Researcher: How does a small helical binder grip a surface that mixes greasy side chains with exposed backbone and polar groups? That is the problem at this site on a PH domain-containing protein from Streptococcus.

The target sequence is MDISEVKAQLNCAGFDNLKFGVYKEIKALTKILDDNEKIQYATSGALEGTVLMVLTQRRVLFIDCGLLYGMKQTEIPLDMVNSVSFKKGLLMGTIIISHGSGSSLVKNVPSSNCPIMTERIKKCAEEYKSRKIKTKTETSSDFSVADELSKLKKLLDTGILTKEEFETQKQRLLQ

The starting binder, a 73-residue miniprotein, is SNEFFFKQMLNQLELFFNKSVKKYGLSEKQRKELRSKINKLLKKYDFMKDFDKSFEQFEKDVAKELAKILAKQ

Here is the predicted structure of the unmutated complex.
């Protein structure tokens, strides 16, 4: 994908070009994005450093703008996203992505971008999982508890847990 | 970087100001007062030294100044 195409997709996604001042990140996207990959939204933020956070139909990319001695790239595949939420103040906010066994806190996100990025991540993740025909717990506390209970039930049924151990862990999950 | 996030904060500050004017129906006098208070607050903090600490207090101060103006309505 060439630079003019990446810039066009960022602009169409509503990214504020005046606040995205690092040309190196756009150039990096030309090499990182697959030919069929389309940018759905983008925002700036802080994740261990200054990042450009880019949502595509397949993943959430983090491109580190602030590294003096290199460019760091990380990503969260959308099928690994368990939940997304945000908290915002008047000017800036934090996007919280629960994935795998951990969470990513993307701080210093422009406040206007927090609800939009969050909503679009949820939508893209639902669409991605539907295309892969995968069964996955919805992003909510109730669904997370149900998923954990299902795992505990499987362990009981396979003989790994005793009934007593299962009930103990079940009570901890339900409080 | 601190400079990058400061520039992003300034952009959000303009959006916040414009939204507040519309949402609360601020008079021209109130708009000038709020802008003056915000400009003074921008000079109070050294965002280049520690953006996160300065921003945290600045945001609280801006909210307080808006609340003061609204309490006069």
């Amino acid at each position: 994908m060439d630079i003019s195409e990446v810039k066009a997709q960022l602009n169409c996604a509503g990214f504020d070009n005046l606040k995205f001042g690092v040309y190196k990140e756009i150039k990096a996207l030309t090499k990182i994005l697959d030919d069929n990959e389309k940018i759905q939204y983008a925002t700036s933020g802080a994740l261990e450093g200054t990042v450009l956070m880019v949502l595509t139909q397949r993943r959430v990319l983090f491109i580190d703008c602030g590294l003096l001695y290199g460019m760091k790239q990380t990503e969260i595949p959308l099928d690994m996203v368990n939940s997304v939420s945000f908290k915002k103040g008047l000017l800036m906010g934090t996007i919280i992505i629960s994935h795998g066994s951990g969470s990513s806190l993307v701080k210093n996100v422009p406040s206007s971008n927090c609800p939009i990025m969050t909503e679009r991540i949820k939508k893209c993740a639902e669409e991605y999982k539907s295309r892969k025909i995968k069964t996955k717990t919805e992003t909510s506390s109730d669904f997370s508890v149900a998923d954990e209970l299902s795992k505990l039930k499987k362990l009981l049924d396979t003989g790994i847990l005793t009934k007593e151990e299962f009930e103990t862990q079940k009570q901890r999950l339900l409080q | 970087s601190n400079e990058f996030f400061f520039k992003q904060m300034l952009n959000q500050l303009e959006l916040f100001f414009n939204k507040s004017v519309k949402k609360y129906g601020l008079s021209e006098k109130q708009r000038k007062e709020l802008r003056s208070k915000i400009n003074k607050l921008l000079k109070k903090y050294d965002f280049m030294k520690d953006f996160d600490k300065s921003f945290e207090q600045f945001e609280k101060d801006v909210a307080k100044e808006l609340a003061k103006i609204l309490a006069k309505q």

Modeller: All structures and outcomes here are computed, so a verdict describes the predicted interface and has no measurement behind it. The binder's first helix lies across the target's Phe20, the strand residues Ser44 to Ala46 and Thr50, and the region from Asn108 to Ser112. Its third helix meets the target loop from Gly89 to Met92. Each round is compared with the parent, the best design so far.

Researcher: The first replacement is Leu13 to His. In the first helix, Leu13 rests against the target's Leu91. What happens?

Modeller: The variant is far inferior by the score, and no reliable bound arrangement emerges. A polar ring is probably a poor substitute for leucine beside a hydrophobic target residue.

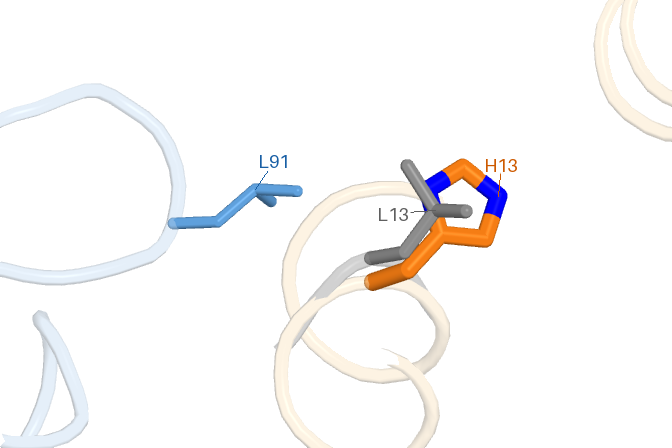
Leu13 to His beside the target's Leu91, with the old side chain gray, the new one orange and the target blue. Only one of the repeated predictions is pictured each time, with dashes for its possible hydrogen bonds; the discussion ignores those that don't recur across predictions.

Researcher: What about Lys7 to Gln, at a first-helix position with no lasting target contact?

Modeller: The score is essentially unchanged, and the parent stays. Glutamine makes no lasting contact either, so the charge here seems unimportant.

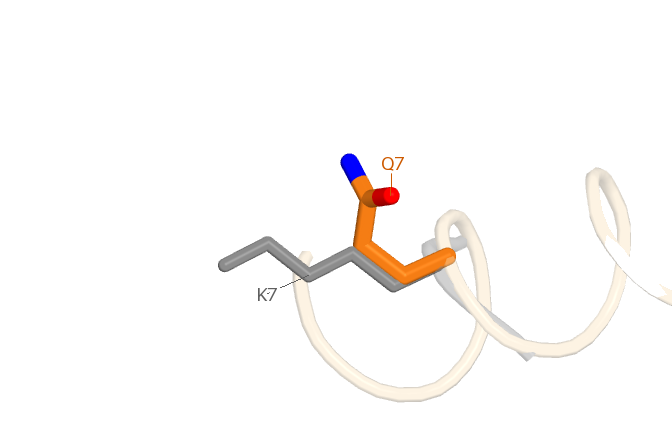
Lys7 to Gln, with no target residue near enough to draw.

Researcher: Next come Phe5 to Tyr and Leu15 to Ile, both in the first helix. Phe5 lies on the target's Gly45, Ala46, Thr50 and Asn108, while Leu15 grazes its Ser112.

Modeller: That pair is inferior by the score. Tyr5 hydrogen-bonds to the target's Thr50, including its backbone, but leaves Gly45; Ile15 still only grazes Ser112. The new bonds may not repay the lost packing, though either replacement could be responsible.

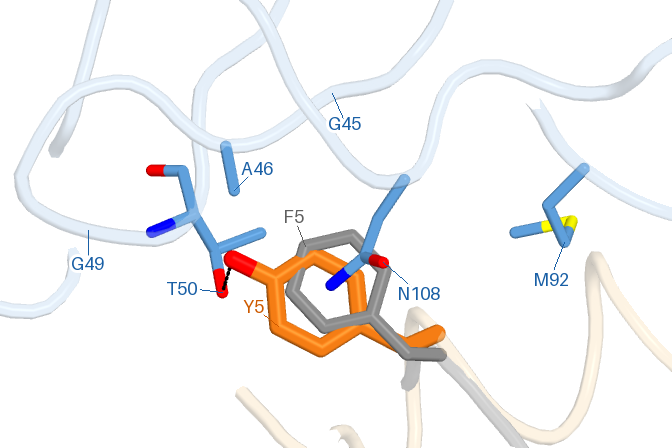
Phe5 to Tyr among the target's Gly45, Ala46, Thr50 and Asn108.

Researcher: In the third helix, Glu59 sits against the target's Gly89 and Leu90 and hydrogen-bonds to the backbone of Leu90 and Leu91. How does Glu59 to Tyr fare?

Modeller: By the score it is far inferior, with no dependable placement on the target. A carboxylate can accept hydrogen bonds from neighbouring backbone NH groups, and a bulky phenol probably cannot reproduce that arrangement.

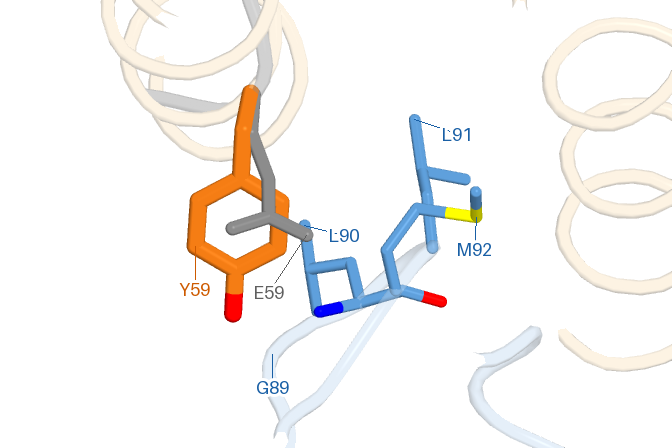
Glu59 to Tyr, laid onto the parent's pose, beside the target's Gly89 to Met92.

Researcher: And Gln8 to Val? In the first helix, Gln8 only brushes the target's Phe20, Ser44, Met92 and Pro110.

Modeller: This one is superior by the score and becomes the parent. Val8 settles against the target's Phe20, Met92 and Pro110, and the binder's Met9 and Phe51 now reach Met92 too. A compact hydrocarbon likely suits these nonpolar surroundings better than an amide, letting the neighbours close in.

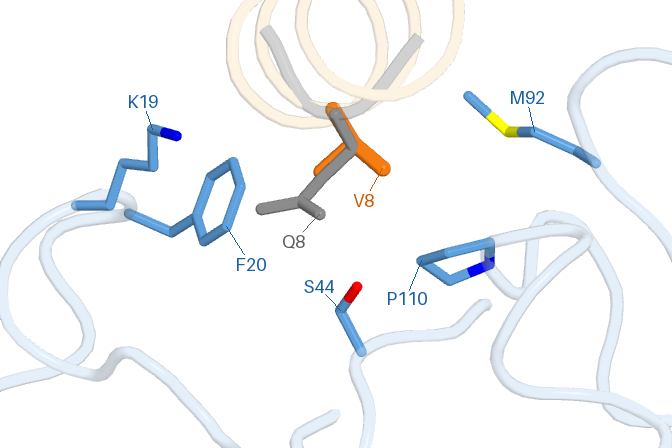
Gln8 to Val near the target's Phe20, Met92 and Pro110.

Researcher: Take Asn11 to Ser with Leu13 to Tyr. Asn11, also in the first helix, contacts the target's Phe20, and Leu13 its Leu91.

Modeller: Together they are inferior by the score. Ser11 keeps the contact with Phe20, but Tyr13 hardly reaches Leu91. Given the histidine result, I suspect position 13 prefers an aliphatic side chain to a ring, though this round does not isolate it.

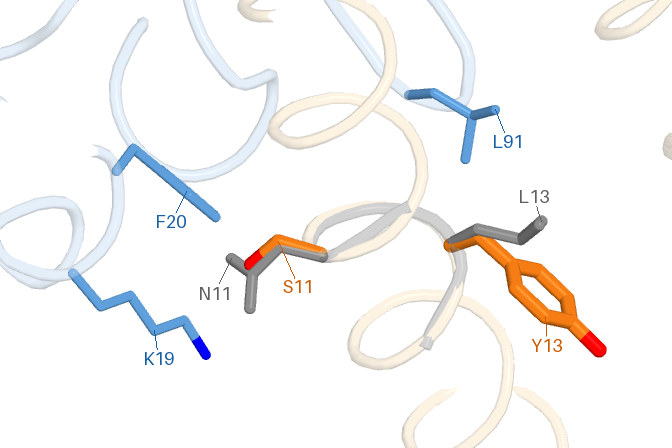
Asn11 to Ser and Leu13 to Tyr, with the target's Lys19, Phe20 and Leu91.

Researcher: Asn39, in the second helix, has no persistent contact with the target. What does Asn39 to Asp do?

Modeller: It scores about level with the parent and is not kept. Aspartate also stays clear of the target, which presumably explains the indifference.

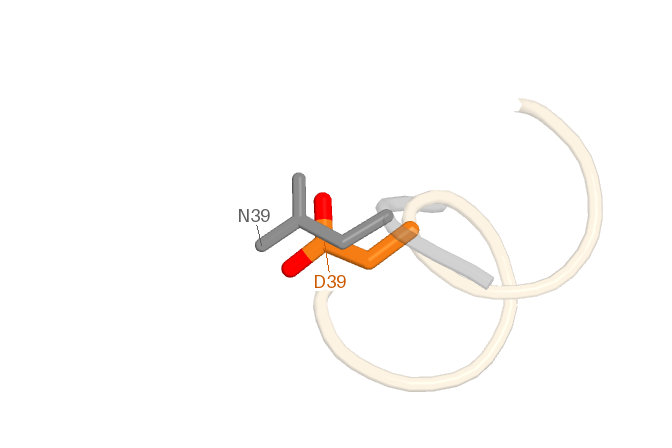
Asn39 to Asp, with no target residue within drawing range.

Researcher: Now Phe5 to Lys and Asn11 to Glu. Phe5 covers the target's Gly45, Ala46, Thr50 and Asn108, and Asn11 meets its Phe20.

Modeller: The result is far inferior by the score. Glu11 forms a salt bridge with the target's Lys19, but Lys5 merely skims Thr50, Met92 and Asn108. The binder's Met9 and Phe51 lose the target's Met92, Glu59 loses Gly89, and the binder's own Lys19 comes near the target's like-charged Lys88. The salt bridge apparently cannot offset all that.

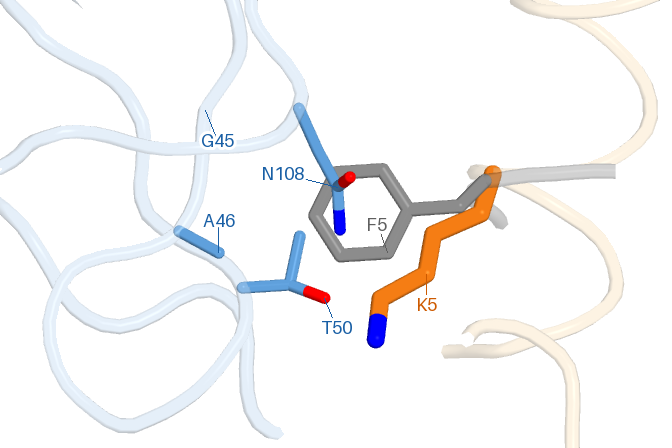
Phe5 to Lys beside the target's Gly45, Ala46, Thr50 and Asn108.

Researcher: What of Met9 to Asn with Phe58 to Met? Met9, in the first helix, touches the target's Met92; Phe58, in the third, touches its Leu91.

Modeller: The score rates this far inferior. Asn9 still meets Met92, but Met58 has no stable target contact. The binder's Val8 loses Met92, Gln12 loses Leu91, and Ser1 trades the target's Thr50 for Cys65. The hydrophobic enclosure around the loop seems to loosen, through either replacement or both.

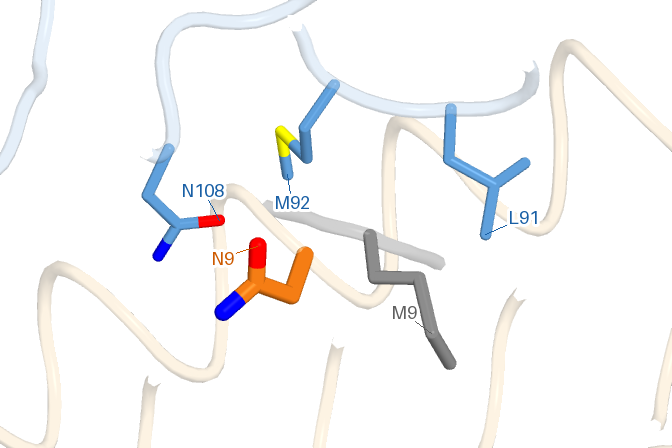
Met9 to Asn near the target's Leu91, Met92 and Asn108.

Researcher: Then Ser36 to Lys with Phe55 to Val. Ser36, in the second helix, makes no regular target contact, while Phe55, in the third, presses on the target's Leu91 and Met92.

Modeller: The pair is far superior by the score and becomes the parent, retaining Val8. Lys36 stays off the target, and Val55 only brushes Met92. Elsewhere, the binder's Met9 gains the target's Leu91, Phe51 gains Asn108, and Glu59 adds a hydrogen bond to the Met92 backbone, although Phe16 loses Leu91. Removing the ring may let the loop seat more closely, but a contribution from Lys36 cannot be excluded.

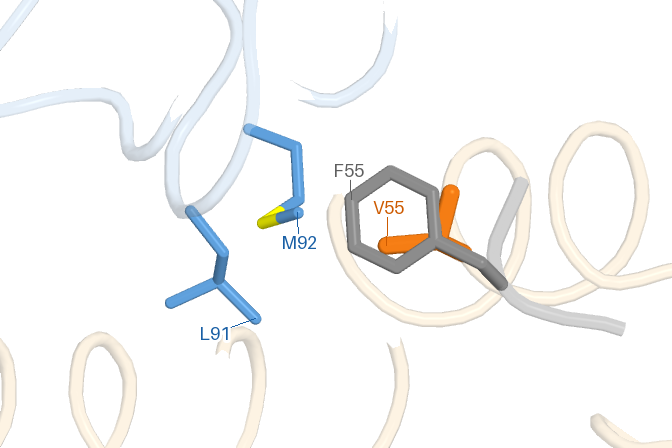
Phe55 to Val beside the target's Leu91 and Met92.

Researcher: How about Phe5 to Leu with Phe51 to Leu? Phe5 lies on its usual patch around the target's Gly45, and Phe51, in the third helix, on the target's Met92 and Asn108.

Modeller: They come out inferior by the score. Leu5 loses the target's Ala46, and Leu51 leaves Met92 and scarcely reaches Asn108. Gains elsewhere, including a salt bridge from the binder's Asp52 to the target's Lys107, do not make up the difference. Leucine may cover too little surface at one or both positions.

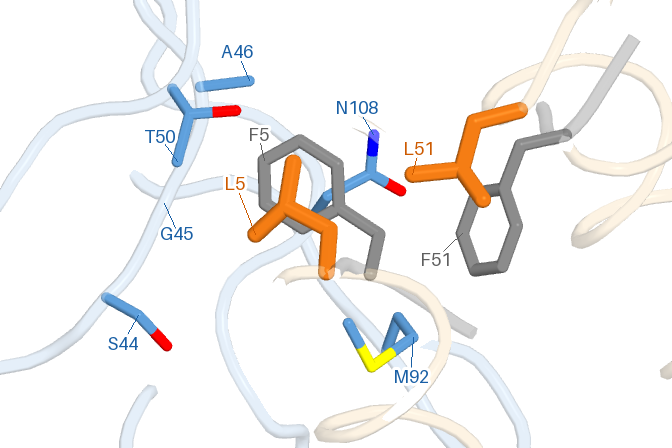
Phe5 to Leu and Phe51 to Leu, with the target's Gly45, Ala46, Thr50, Met92 and Asn108.

Researcher: Consider Phe5 to Trp, on that same patch, with Ala63 to Met. Ala63, in the third helix, lightly touches the target's Leu90.

Modeller: By the score, the combination is inferior. Met63 makes fuller contact with Leu90, while Trp5 keeps the target's Ala46 and Asn108 but loses Gly45 and Thr50. Phenylalanine seems to match the patch best, although every alternative has come with a second replacement.

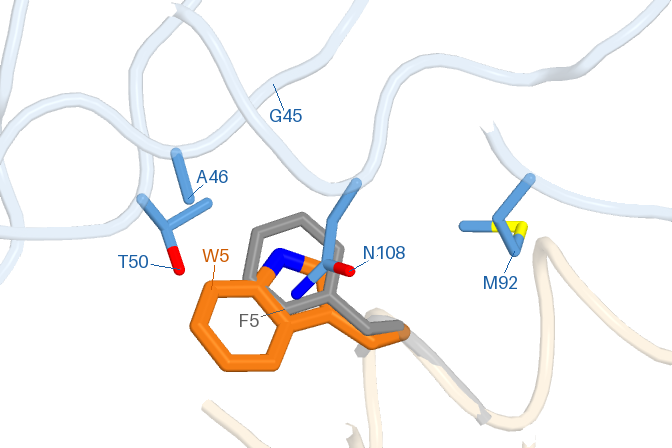
Phe5 to Trp among the target's Gly45, Ala46, Thr50 and Asn108.

Researcher: Phe4, in the first helix, leans on the target's Phe20, Ser44 and Thr50. What follows from Phe4 to Leu?

Modeller: The score hardly moves, so the parent stands. Leu4 retains only Phe20, suggesting that this hydrophobic contact can suffice without an aromatic ring.

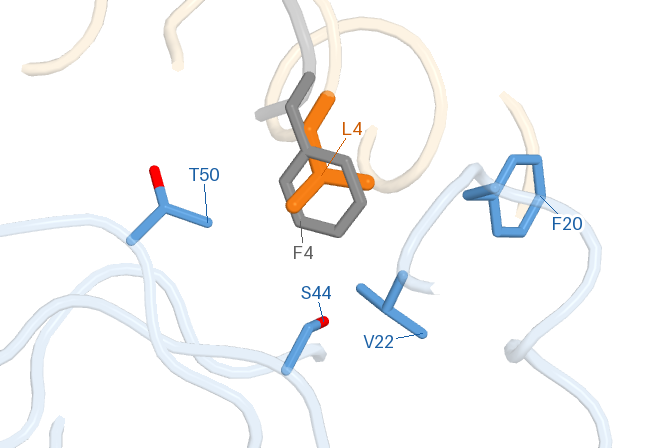
Phe4 to Leu near the target's Phe20, Val22, Ser44 and Thr50.

Researcher: And Glu59 to Asp? Glu59 now lies along the target's Gly89 to Leu91 and bonds to the backbone of Leu90, Leu91 and Met92.

Modeller: Aspartate is inferior by the score. It keeps the bonds to Leu90 and Leu91, but loses the one to Met92 and the packing against Leu91. With the same charge and one methylene fewer, it probably lacks the reach.

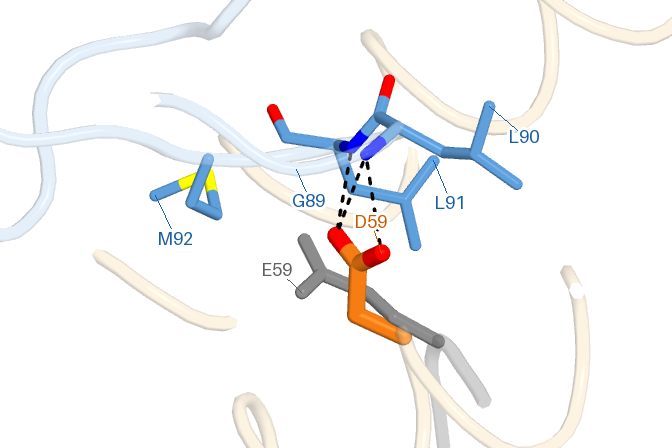
Glu59 to Asp along the target's Gly89 to Met92.

Researcher: Next is Phe51 to Tyr with Glu59 to Asn. Phe51 contacts the target's Met92 and Asn108, and Glu59 holds that loop backbone.

Modeller: This variant is far inferior by the score, and the binder shifts on the target. Tyr51 lies on the target's Thr50 instead, Asn59 keeps only the bond to the Leu91 backbone, and the binder's Ser1 and Phe4 leave Thr50. A short, neutral amide plausibly anchors the loop poorly, though the added hydroxyl at 51 may also contribute.

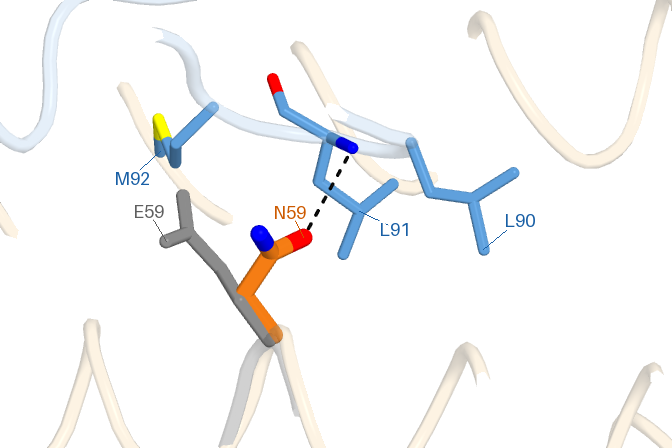
Glu59 to Asn with the target's Leu90, Leu91 and Met92, the parent laid onto the variant's pose.

Researcher: Asp52, in the third helix, hydrogen-bonds to the target's Asn108. What about Asp52 to Gln?

Modeller: It is comparable by the score and is not carried forward. Gln52 makes a hydrogen bond to the same residue, so a negative charge appears unnecessary.

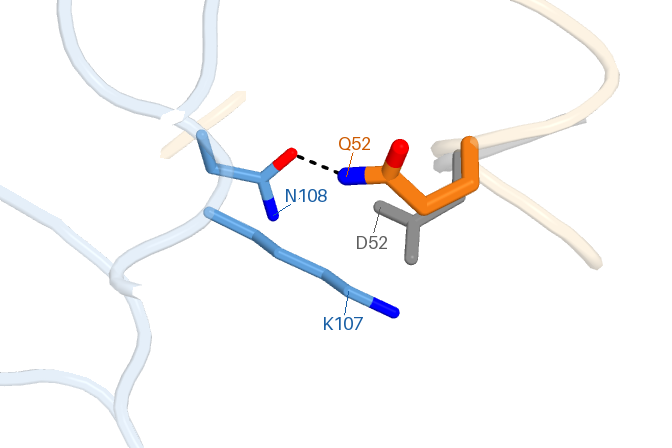
Asp52 to Gln near the target's Lys107 and Asn108.

Researcher: Suppose Phe4 to Leu comes with Phe51 to Leu. Phe4 meets the target's Phe20, Ser44 and Thr50, and Phe51 its Met92 and Asn108.

Modeller: That design is inferior by the score. Leu4 keeps those partners and adds the target's Val22, but Leu51 again only skims Asn108, and the binder's Phe5 loses Gly45 and Ala46. Since Leu4 alone is neutral, the loss points to position 51, where the ring probably spans a gap that leucine cannot.

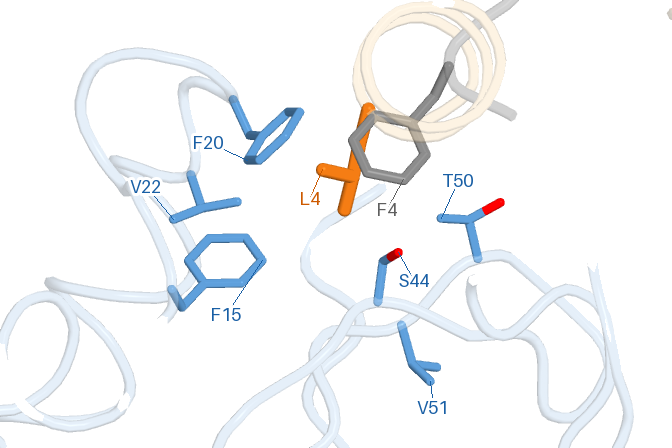
Phe4 to Leu beside the target's Phe20, Val22, Ser44 and Thr50.

Researcher: What about Phe4 to Ser with Gln12 to Arg? Phe4 has those same partners. Gln12, in the first helix, rests on the target's Leu91 and Pro110, and hydrogen-bonds to Ser112 and the backbone of Ser111 and Ser112.

Modeller: The pair proves far inferior by the score. Ser4 has no lasting target contact. Arg12 keeps the packing and a bond to Ser112, but loses the backbone bonds, perhaps because arginine's tip donates hydrogen bonds without accepting them. Either loss could drive the result.

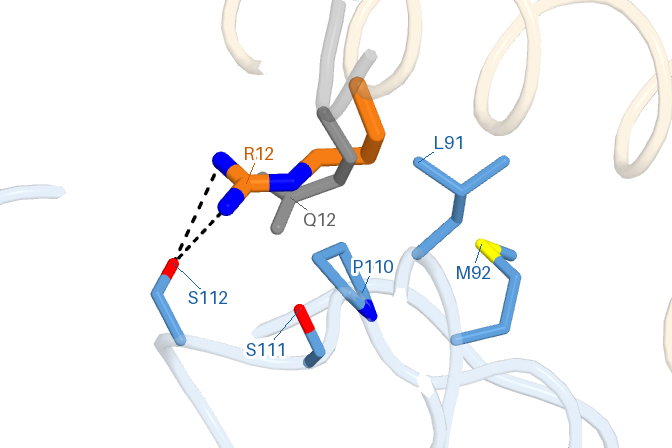
Gln12 to Arg among the target's Leu91, Pro110, Ser111 and Ser112.

Researcher: Which design is best overall?

Modeller: The one carrying Gln8 to Val, Ser36 to Lys and Phe55 to Val. It is far superior to the start by the score, and its interface is predicted with confidence.

Its sequence is SNEFFFKVMLNQLELFFNKSVKKYGLSEKQRKELRKKINKLLKKYDFMKDFDKSVEQFEKDVAKELAKILAKQ

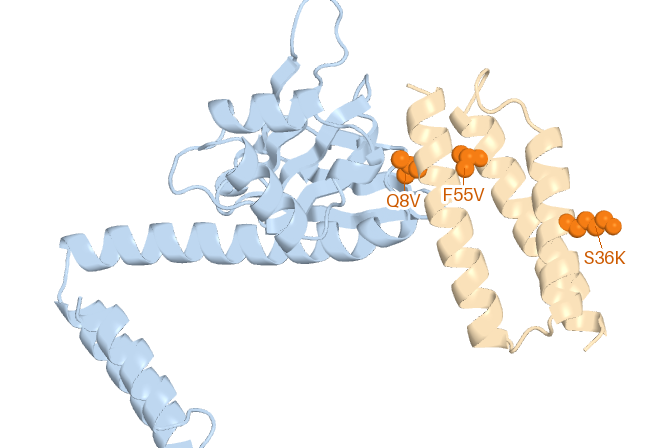
The final complex, with the target pale blue, the binder pale orange and side chains that differ from the start as orange spheres.

Researcher: So what does this target want from a binder?

Modeller: The predictions favor a hydrophobic enclosure for the target's Leu90, Leu91 and Met92, built from the binder's Met9, Leu13, Phe16, Phe51 and Phe58. They favor compact valine at 8 and, less certainly, at 55. Phenylalanine appears to suit position 5, over the target's Gly45 and Ala46, while position 4 accepts phenylalanine or leucine against its Phe20.

Among polar contacts, they favor Glu59 reaching along the loop backbone and probably Gln12 bonding to the backbone of the target's Ser111 and Ser112. Position 52 accepts aspartate or glutamine. They disfavor polar rings at 13, shorter or bulkier side chains at 59, leucine at 51, and trading close nonpolar packing for an added hydrogen bond or salt bridge.